Reading the interface of a minibinder for an SCO family protein

The starting design is a helical minibinder of 63 residues, modelled against an SCO family protein from an Actinomycetes bacterium.

Target sequence: MPDFSLRNYDGRLVRSSDLRGRVTVLTFLDSQCRESCPVIAWTVARVVESLTPTERRGVRAVAISTDPTEDTRVSVRRFLARNRALGKLQYLGGGQPERALRRVWKSFLVLSSLESGQDTLHSAPVRIYERSGTWVATLHAGADLTPANLAHDIRVVLEQG

Starting binder sequence: MMTKQEQMKDLVERAEATTDLEEFEKLLDQFYAVAEQVDDMSQELIDDFKRLFETEERLLDAQ

Predicted structure:
Amino acid sequence: MPDFSLRNYDGRLVRSSDLRGRVTVLTFLDSQCRESCPVIAWTVARVVESLTPTERRGVRAVAISTDPTEDTRVSVRRFLARNRALGKLQYLGGGQPERALRRVWKSFLVLSSLESGQDTLHSAPVRIYERSGTWVATLHAGADLTPANLAHDIRVVLEQG
Amino acid sequence: MMTKQEQMKDLVERAEATTDLEEFEKLLDQFYAVAEQVDDMSQELIDDFKRLFETEERLLDAQ
Repeated sequence: MPDFSLRNYDGRLVRSSDLRGRVTVLTFLDSQCRESCPVIAWTVARVVESLTPTERRGVRAVAISTDPTEDTRVSVRRFLARNRALGKLQYLGGGQPERALRRVWKSFLVLSSLESGQDTLHSAPVRIYERSGTWVATLHAGADLTPANLAHDIRVVLEQG
Repeated sequence: MMTKQEQMKDLVERAEATTDLEEFEKLLDQFYAVAEQVDDMSQELIDDFKRLFETEERLLDAQ
């Protein structure tokens, strides 16, 4: 997992080092996105909610903003609430300088996709990082991203740690 | 006899037809309850979420 330090929509600082020791479910979202972003946020939140208390302690779900200029505290909270993801998914980078976000996007190897002029993150990834920070799985909306598949993959990765 | 996909499509159509935000929220919760039982993340499901997003925006703008 690349190093980053970004603020959650509630203002709390979240560092990549804070995620080490836990399985991380990570994706890239824009609160104004009408395509796959709602389904992604909803699906991740459903899976987080389905985890037992022990499992949930070992898992973090994180979205990194792909439009920090348009992502505000209000727009992000509204997006998360609509998709029943409030309190289930951290949403980082809204309102922060675009230059800082571009360095993060580059380190995650998503900058080229964002710069290609795609109106949305077509097939936006939902990535799973194991407790060590190693990237071990990827699921895509409209393909293999389902509540069942995501829950299964998270549990497999939890058991391997 | 309706499939889960047909139930979701019906709920989206009803959500688009209402002008009452409270009724919309109720229909949205029903949609999510059905969607949790779906094994397939098809383009149709993505399109259903998109229509619900657009409907909510219209209703909030009309407030």

The binder lies against the target with its second and third helices and the loop between them. Binder Tyr32, Ala35, Ile46 and Phe49 cover a patch around target Pro38, Val39 and Trp42, while Met41 reaches from the loop to target Leu145 and Thr146. Acidic binder side chains pair with target Arg34, Arg46, Arg82 and Arg84.

All structures and outcomes here come from computed predictions, not from measurements of binding. Each candidate carries substitutions in the binder and is compared with the baseline, the best design up to that point.

Q: What does Glu57Asp do to a third-helix residue that forms a salt bridge with target Arg34?

A: The candidate is a better predicted binder and becomes the baseline. Asp57 keeps that bridge and adds others to target Arg78 and Arg82. The shorter side chain probably holds its negative charge where these arginines can share it.

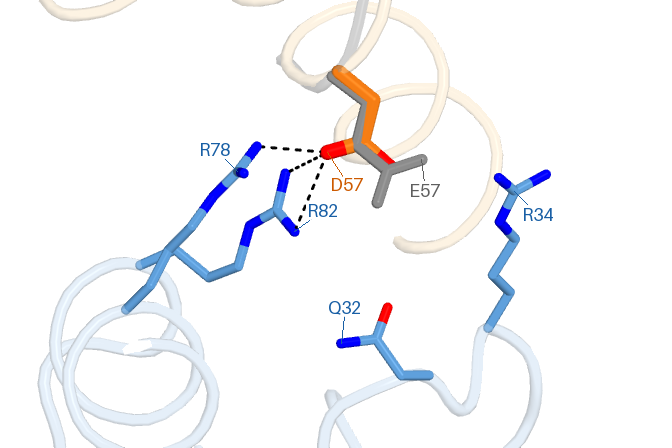
Glu57Asp with target Arg34, Arg78 and Arg82, showing the old side chain in gray, the new one in orange and target residues in blue. In every panel, a dashed line is a polar contact in that particular model; the text follows the consensus of the predictions, so the two can differ.

Q: Leu28, on the second helix, only grazes target Arg82 and Arg84. How does Leu28Gln fare?

A: It is inferior by the score, so leucine stays. Gln28 hydrogen bonds to target Arg84, but binder Glu25 loses its salt bridge to that arginine. The amide may compete for a partner that is already well served.

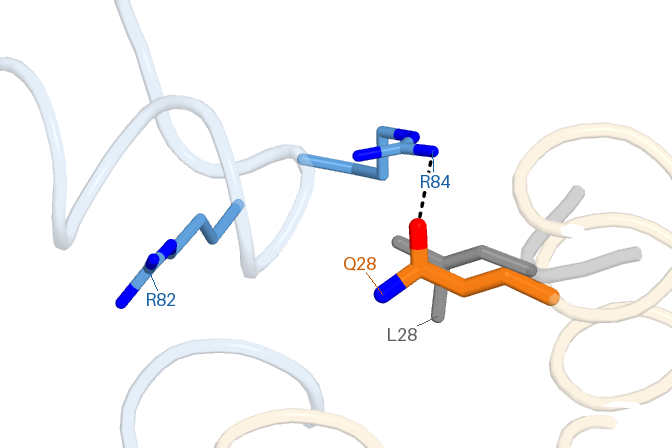
Leu28Gln with target Arg82 and Arg84.

Q: What about Glu36Asp, where the second-helix glutamate rests against target Trp42 and Arg46 and pairs with the arginine's charge?

A: The modelled interaction gets weaker, and the baseline stands. Asp36 keeps the salt bridge but no longer packs against either residue, suggesting that glutamate's extra length supplies useful contact.

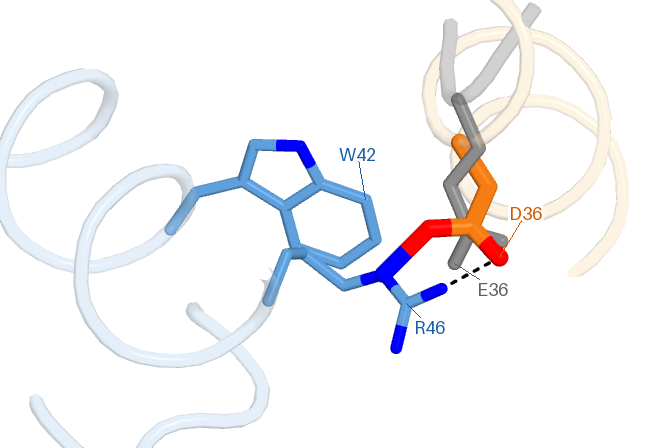
Glu36Asp with target Trp42 and Arg46.

Q: Glu25, also on the second helix, forms a salt bridge with target Arg84. What follows from Glu25Asp?

A: The score is about the same, and glutamate is retained. Asp25 makes the same bridge, so this position seems to tolerate either length.

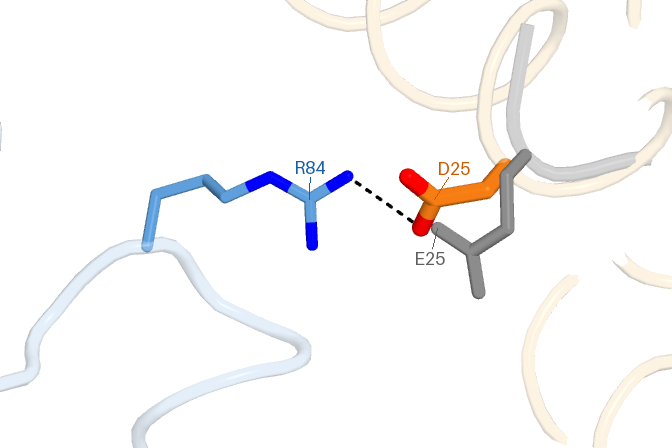
Glu25Asp with target Arg84.

Q: One turn along, Asp29 also pairs with target Arg84. What is the effect of Asp29Tyr?

A: This candidate is a far poorer predicted binder and is dropped. The model cannot place it on the target with confidence, so there are no new contacts to read. Lost charge, added bulk or both could be responsible.

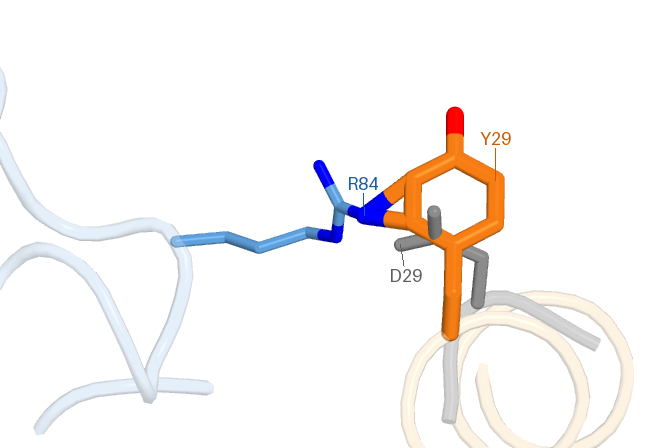
Asp29Tyr with target Arg84.

Q: In the loop, Met41 lies against target Val39, Trp42, Leu145, Thr146 and Pro147. What does Met41Ser bring?

A: It is predicted to boost binding and is carried forward. Ser41 still touches target Leu145 and Thr146, and its backbone hydrogen bonds to that of target Gly142. Binder Asp39 gains a hydrogen bond to the backbone of target Ala148, and binder Leu45 meets target Val39. A small residue plausibly lets the two loops settle together.

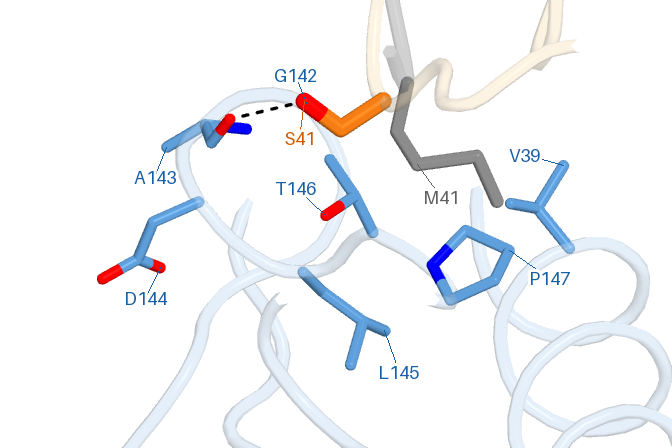
Met41Ser with target Val39 and the stretch from Gly142 to Pro147.

Q: Its loop neighbour Asp40 only brushes target Leu145, Thr146 and Pro147. How does Asp40Val compare?

A: It is less likely to bind, by the model, and is set aside. Val40 scarcely reaches target Thr146. Binder Ser42 gains backbone partners on the target, but binder Asp39 loses its hydrogen bonds to target Thr146 and Ala148. Valine may be shifting the shape of the loop.

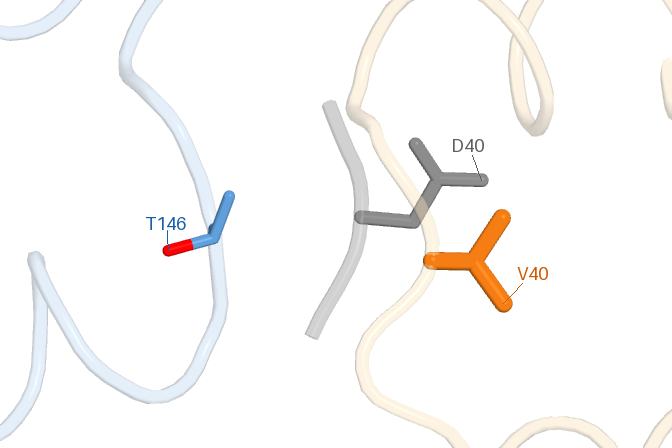
Asp40Val with target Thr146.

Q: Phe53, on the third helix, contacts target Pro38, Arg82 and Asn83. What happens with Phe53Gln?

A: The candidate is superior by the score and takes over as the baseline. Gln53 keeps contact with target Pro38 and Arg82, while binder Glu36 loses its bridge to target Arg46. These contacts do not explain the gain, though a polar side chain may suit the charged surroundings.

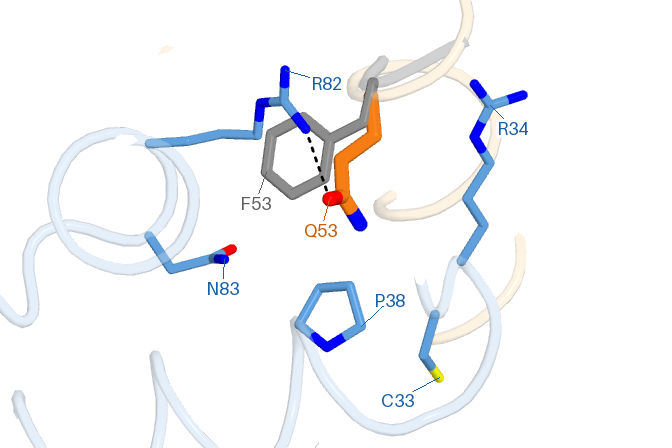
Phe53Gln with target Pro38, Arg82 and Asn83.

Q: Second-helix Tyr32 lies against target Trp42 and Arg84 and hydrogen bonds to the backbone of target Arg82. Asp40 skims the target's loop, and third-helix Leu45 touches target Val39. What comes of Tyr32His+Asp40Glu+Leu45Ala?

A: The modelled interaction gets much weaker, and none of the three is kept. His32 retains the backbone bond and adds a hydrogen bond to target Trp42, Glu40 hardly meets the target, and Ala45 has no lasting contact. Reduced nonpolar cover of target Trp42 and Val39 is a possible cause, but the effects cannot be separated.

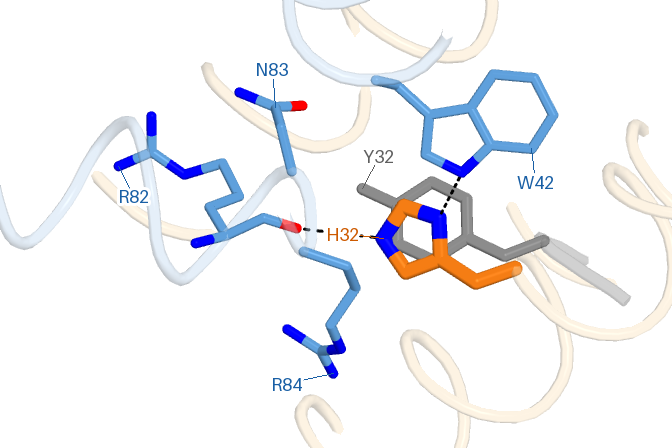
Tyr32His with target Trp42, Arg82, Asn83 and Arg84.

Q: What does Tyr32Phe alone do to the ring that sits against target Trp42 and Arg84 and bonds to the backbone of target Arg82?

A: Predicted binding is essentially unchanged, and the baseline keeps tyrosine. Phe32 gives up the hydrogen bond but preserves the packing, which suggests that the ring matters more than its hydroxyl.

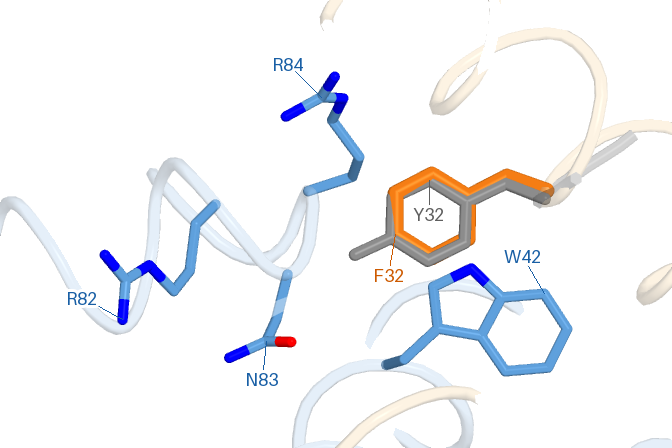
Tyr32Phe with target Trp42, Arg82, Asn83 and Arg84.

Q: In the current baseline, Ser41 hydrogen bonds to the target backbone at Gly142, Ala143 and Leu145. How does Ser41Ile perform?

A: It is predicted to diminish binding sharply, so serine remains. Ile41 touches target Val39, Leu145, Thr146 and Pro147, much as methionine did, but makes none of those bonds. Since serine outscores both nonpolar residues, the site appears to favor small size and hydrogen bonding.

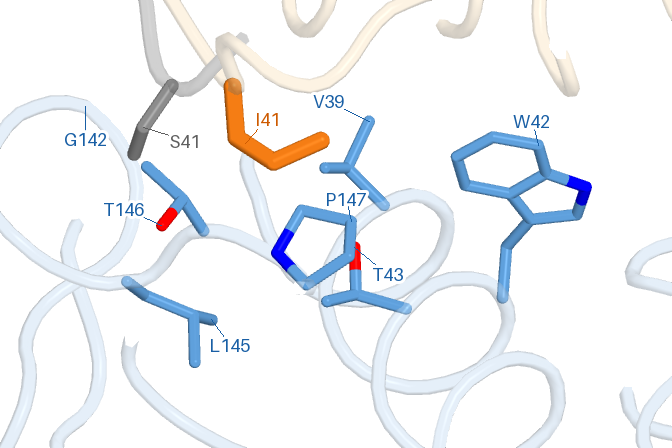
Ser41Ile with target Val39, Gly142, Leu145, Thr146 and Pro147.

Q: Ile46, on the third helix, nestles against target Glu35, Ser36, Val39 and Ala141. What does Ile46Phe change?

A: The score stays roughly level, and the baseline holds. Phe46 trades contact with target Glu35 for Gly142, while binder Ser41 loses its bonds to target Ala143. The ring fits, but gains and losses may cancel.

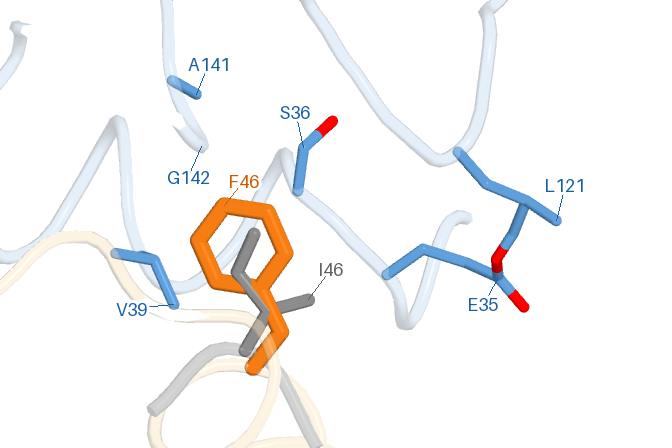
Ile46Phe with target Glu35, Ser36, Val39, Ala141 and Gly142.

Q: What is the result of Glu25Arg, which reverses the charge of a residue paired with target Arg84?

A: It makes little difference to the prediction and is not adopted. Arg25 has no persistent target contact. The bridge from position 25 seems dispensable, perhaps because binder Asp29 still engages the same arginine.

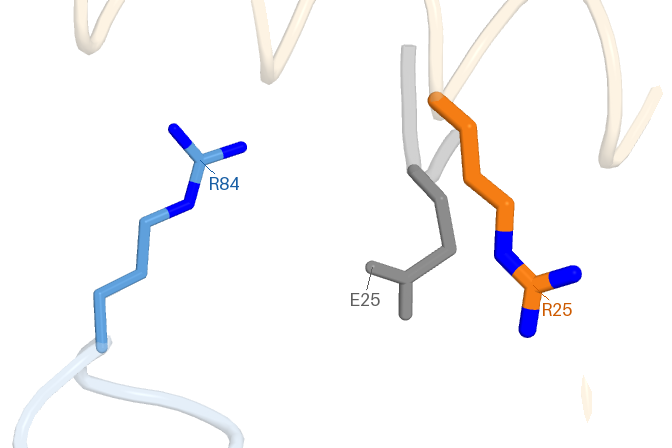
Glu25Arg with target Arg84.

Q: Tyr32 sits against target Trp42 and Arg84, Asp40 is at the fringe of the target's loop, and third-helix Glu54 touches target Arg34. Where does Tyr32Trp+Asp40Glu+Glu54Gln land?

A: It is far inferior by the score and is discarded. Trp32 contacts target Trp42, Asn83 and Arg84 without tyrosine's backbone bond, and Glu40 and Gln54 make only glancing contact. Binder Glu36 loses its packing against target Trp42, possibly crowded by the larger ring. Asp40Glu also featured in the earlier triple substitution, but no single change can be blamed.

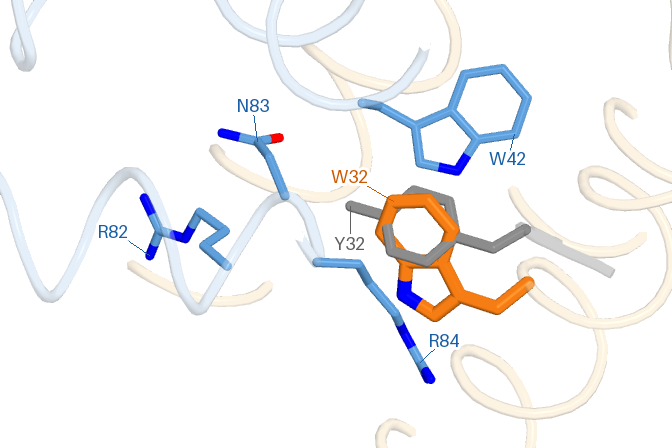
Tyr32Trp with target Trp42, Arg82, Asn83 and Arg84.

Q: Met8, on the first helix, has no regular target contact, while Tyr32 lies on target Trp42 and Arg84, and Ile46 on the patch around target Val39. What does Met8Arg+Tyr32Phe+Ile46Phe give?

A: The candidate is more likely to bind, by the model, and all three substitutions enter the baseline. Arg8 stays clear of the target, and the phenylalanines pack as they did separately, when neither improved the score. Arg8 was never tested alone, so the gain could be its indirect effect or a product of the combination. The contacts do not settle this.

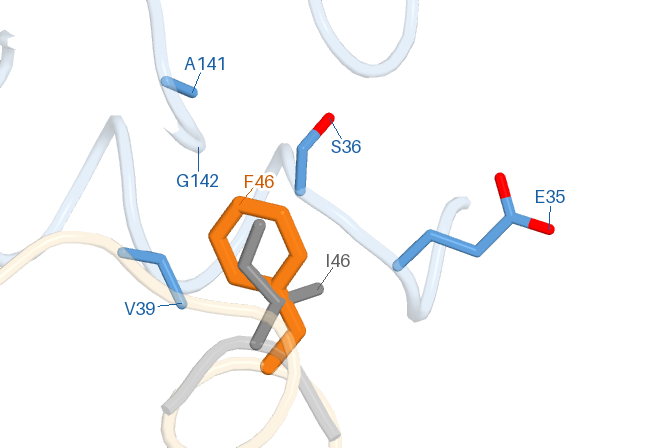
Ile46Phe with target Glu35, Ser36, Val39, Ala141 and Gly142.

Q: With Phe32 now resting on target Trp42 and Arg84, what does the reversal Phe32Tyr do?

A: The two designs score about equally, and phenylalanine stays. Tyr32 restores the hydrogen bond to the backbone of target Arg82, again implying that the hydroxyl is optional.

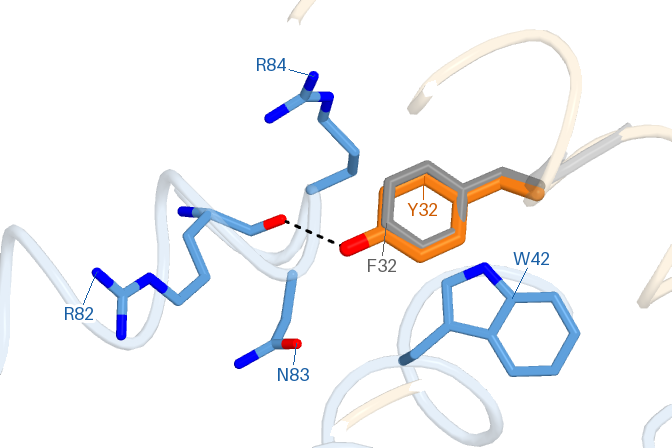
Phe32Tyr with target Trp42, Arg82, Asn83 and Arg84.

The best design overall carries Met8Arg+Tyr32Phe+Met41Ser+Ile46Phe+Phe53Gln+Glu57Asp. It is a far better predicted binder than the starting design, and its interface is modelled with confidence.

Final binder sequence: MMTKQEQRKDLVERAEATTDLEEFEKLLDQFFAVAEQVDDSSQELFDDFKRLQETEDRLLDAQ

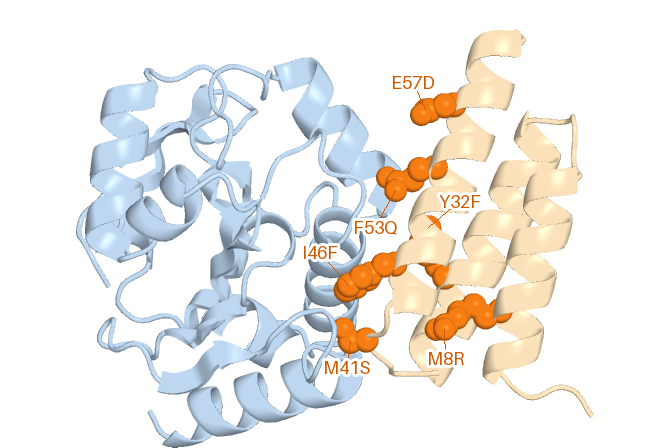
The final complex, with the target in pale blue, the binder in pale orange and side chains that differ from the start as orange spheres.

For this target, the predictions favor a nonpolar centre bordered by acidic residues. Binder position 32 suits phenylalanine or tyrosine against target Trp42 and Arg84, and position 46 accepts isoleucine or phenylalanine near target Val39. Ala35, Leu45 and Phe49 complete that centre, though none was varied alone.

At the border, the model prefers aspartate at binder position 57 for target Arg34 and Arg82, aspartate over tyrosine at 29 for target Arg84, and glutamate's reach at 36 for target Trp42 and Arg46. Glutamine scores above phenylalanine at 53, and position 25 is permissive. In the binder's loop, a small, hydrogen-bonding serine at 41 is favored, alongside Asp39, to meet the target from Gly142 to Ala148.

The predictions argue against bulky nonpolar residues at binder position 41, tyrosine at 29, valine at 40, glutamine at 28 and aspartate at 36. Histidine or tryptophan at 32 and glutamate at 40 also call for caution, although they scored poorly only in combinations.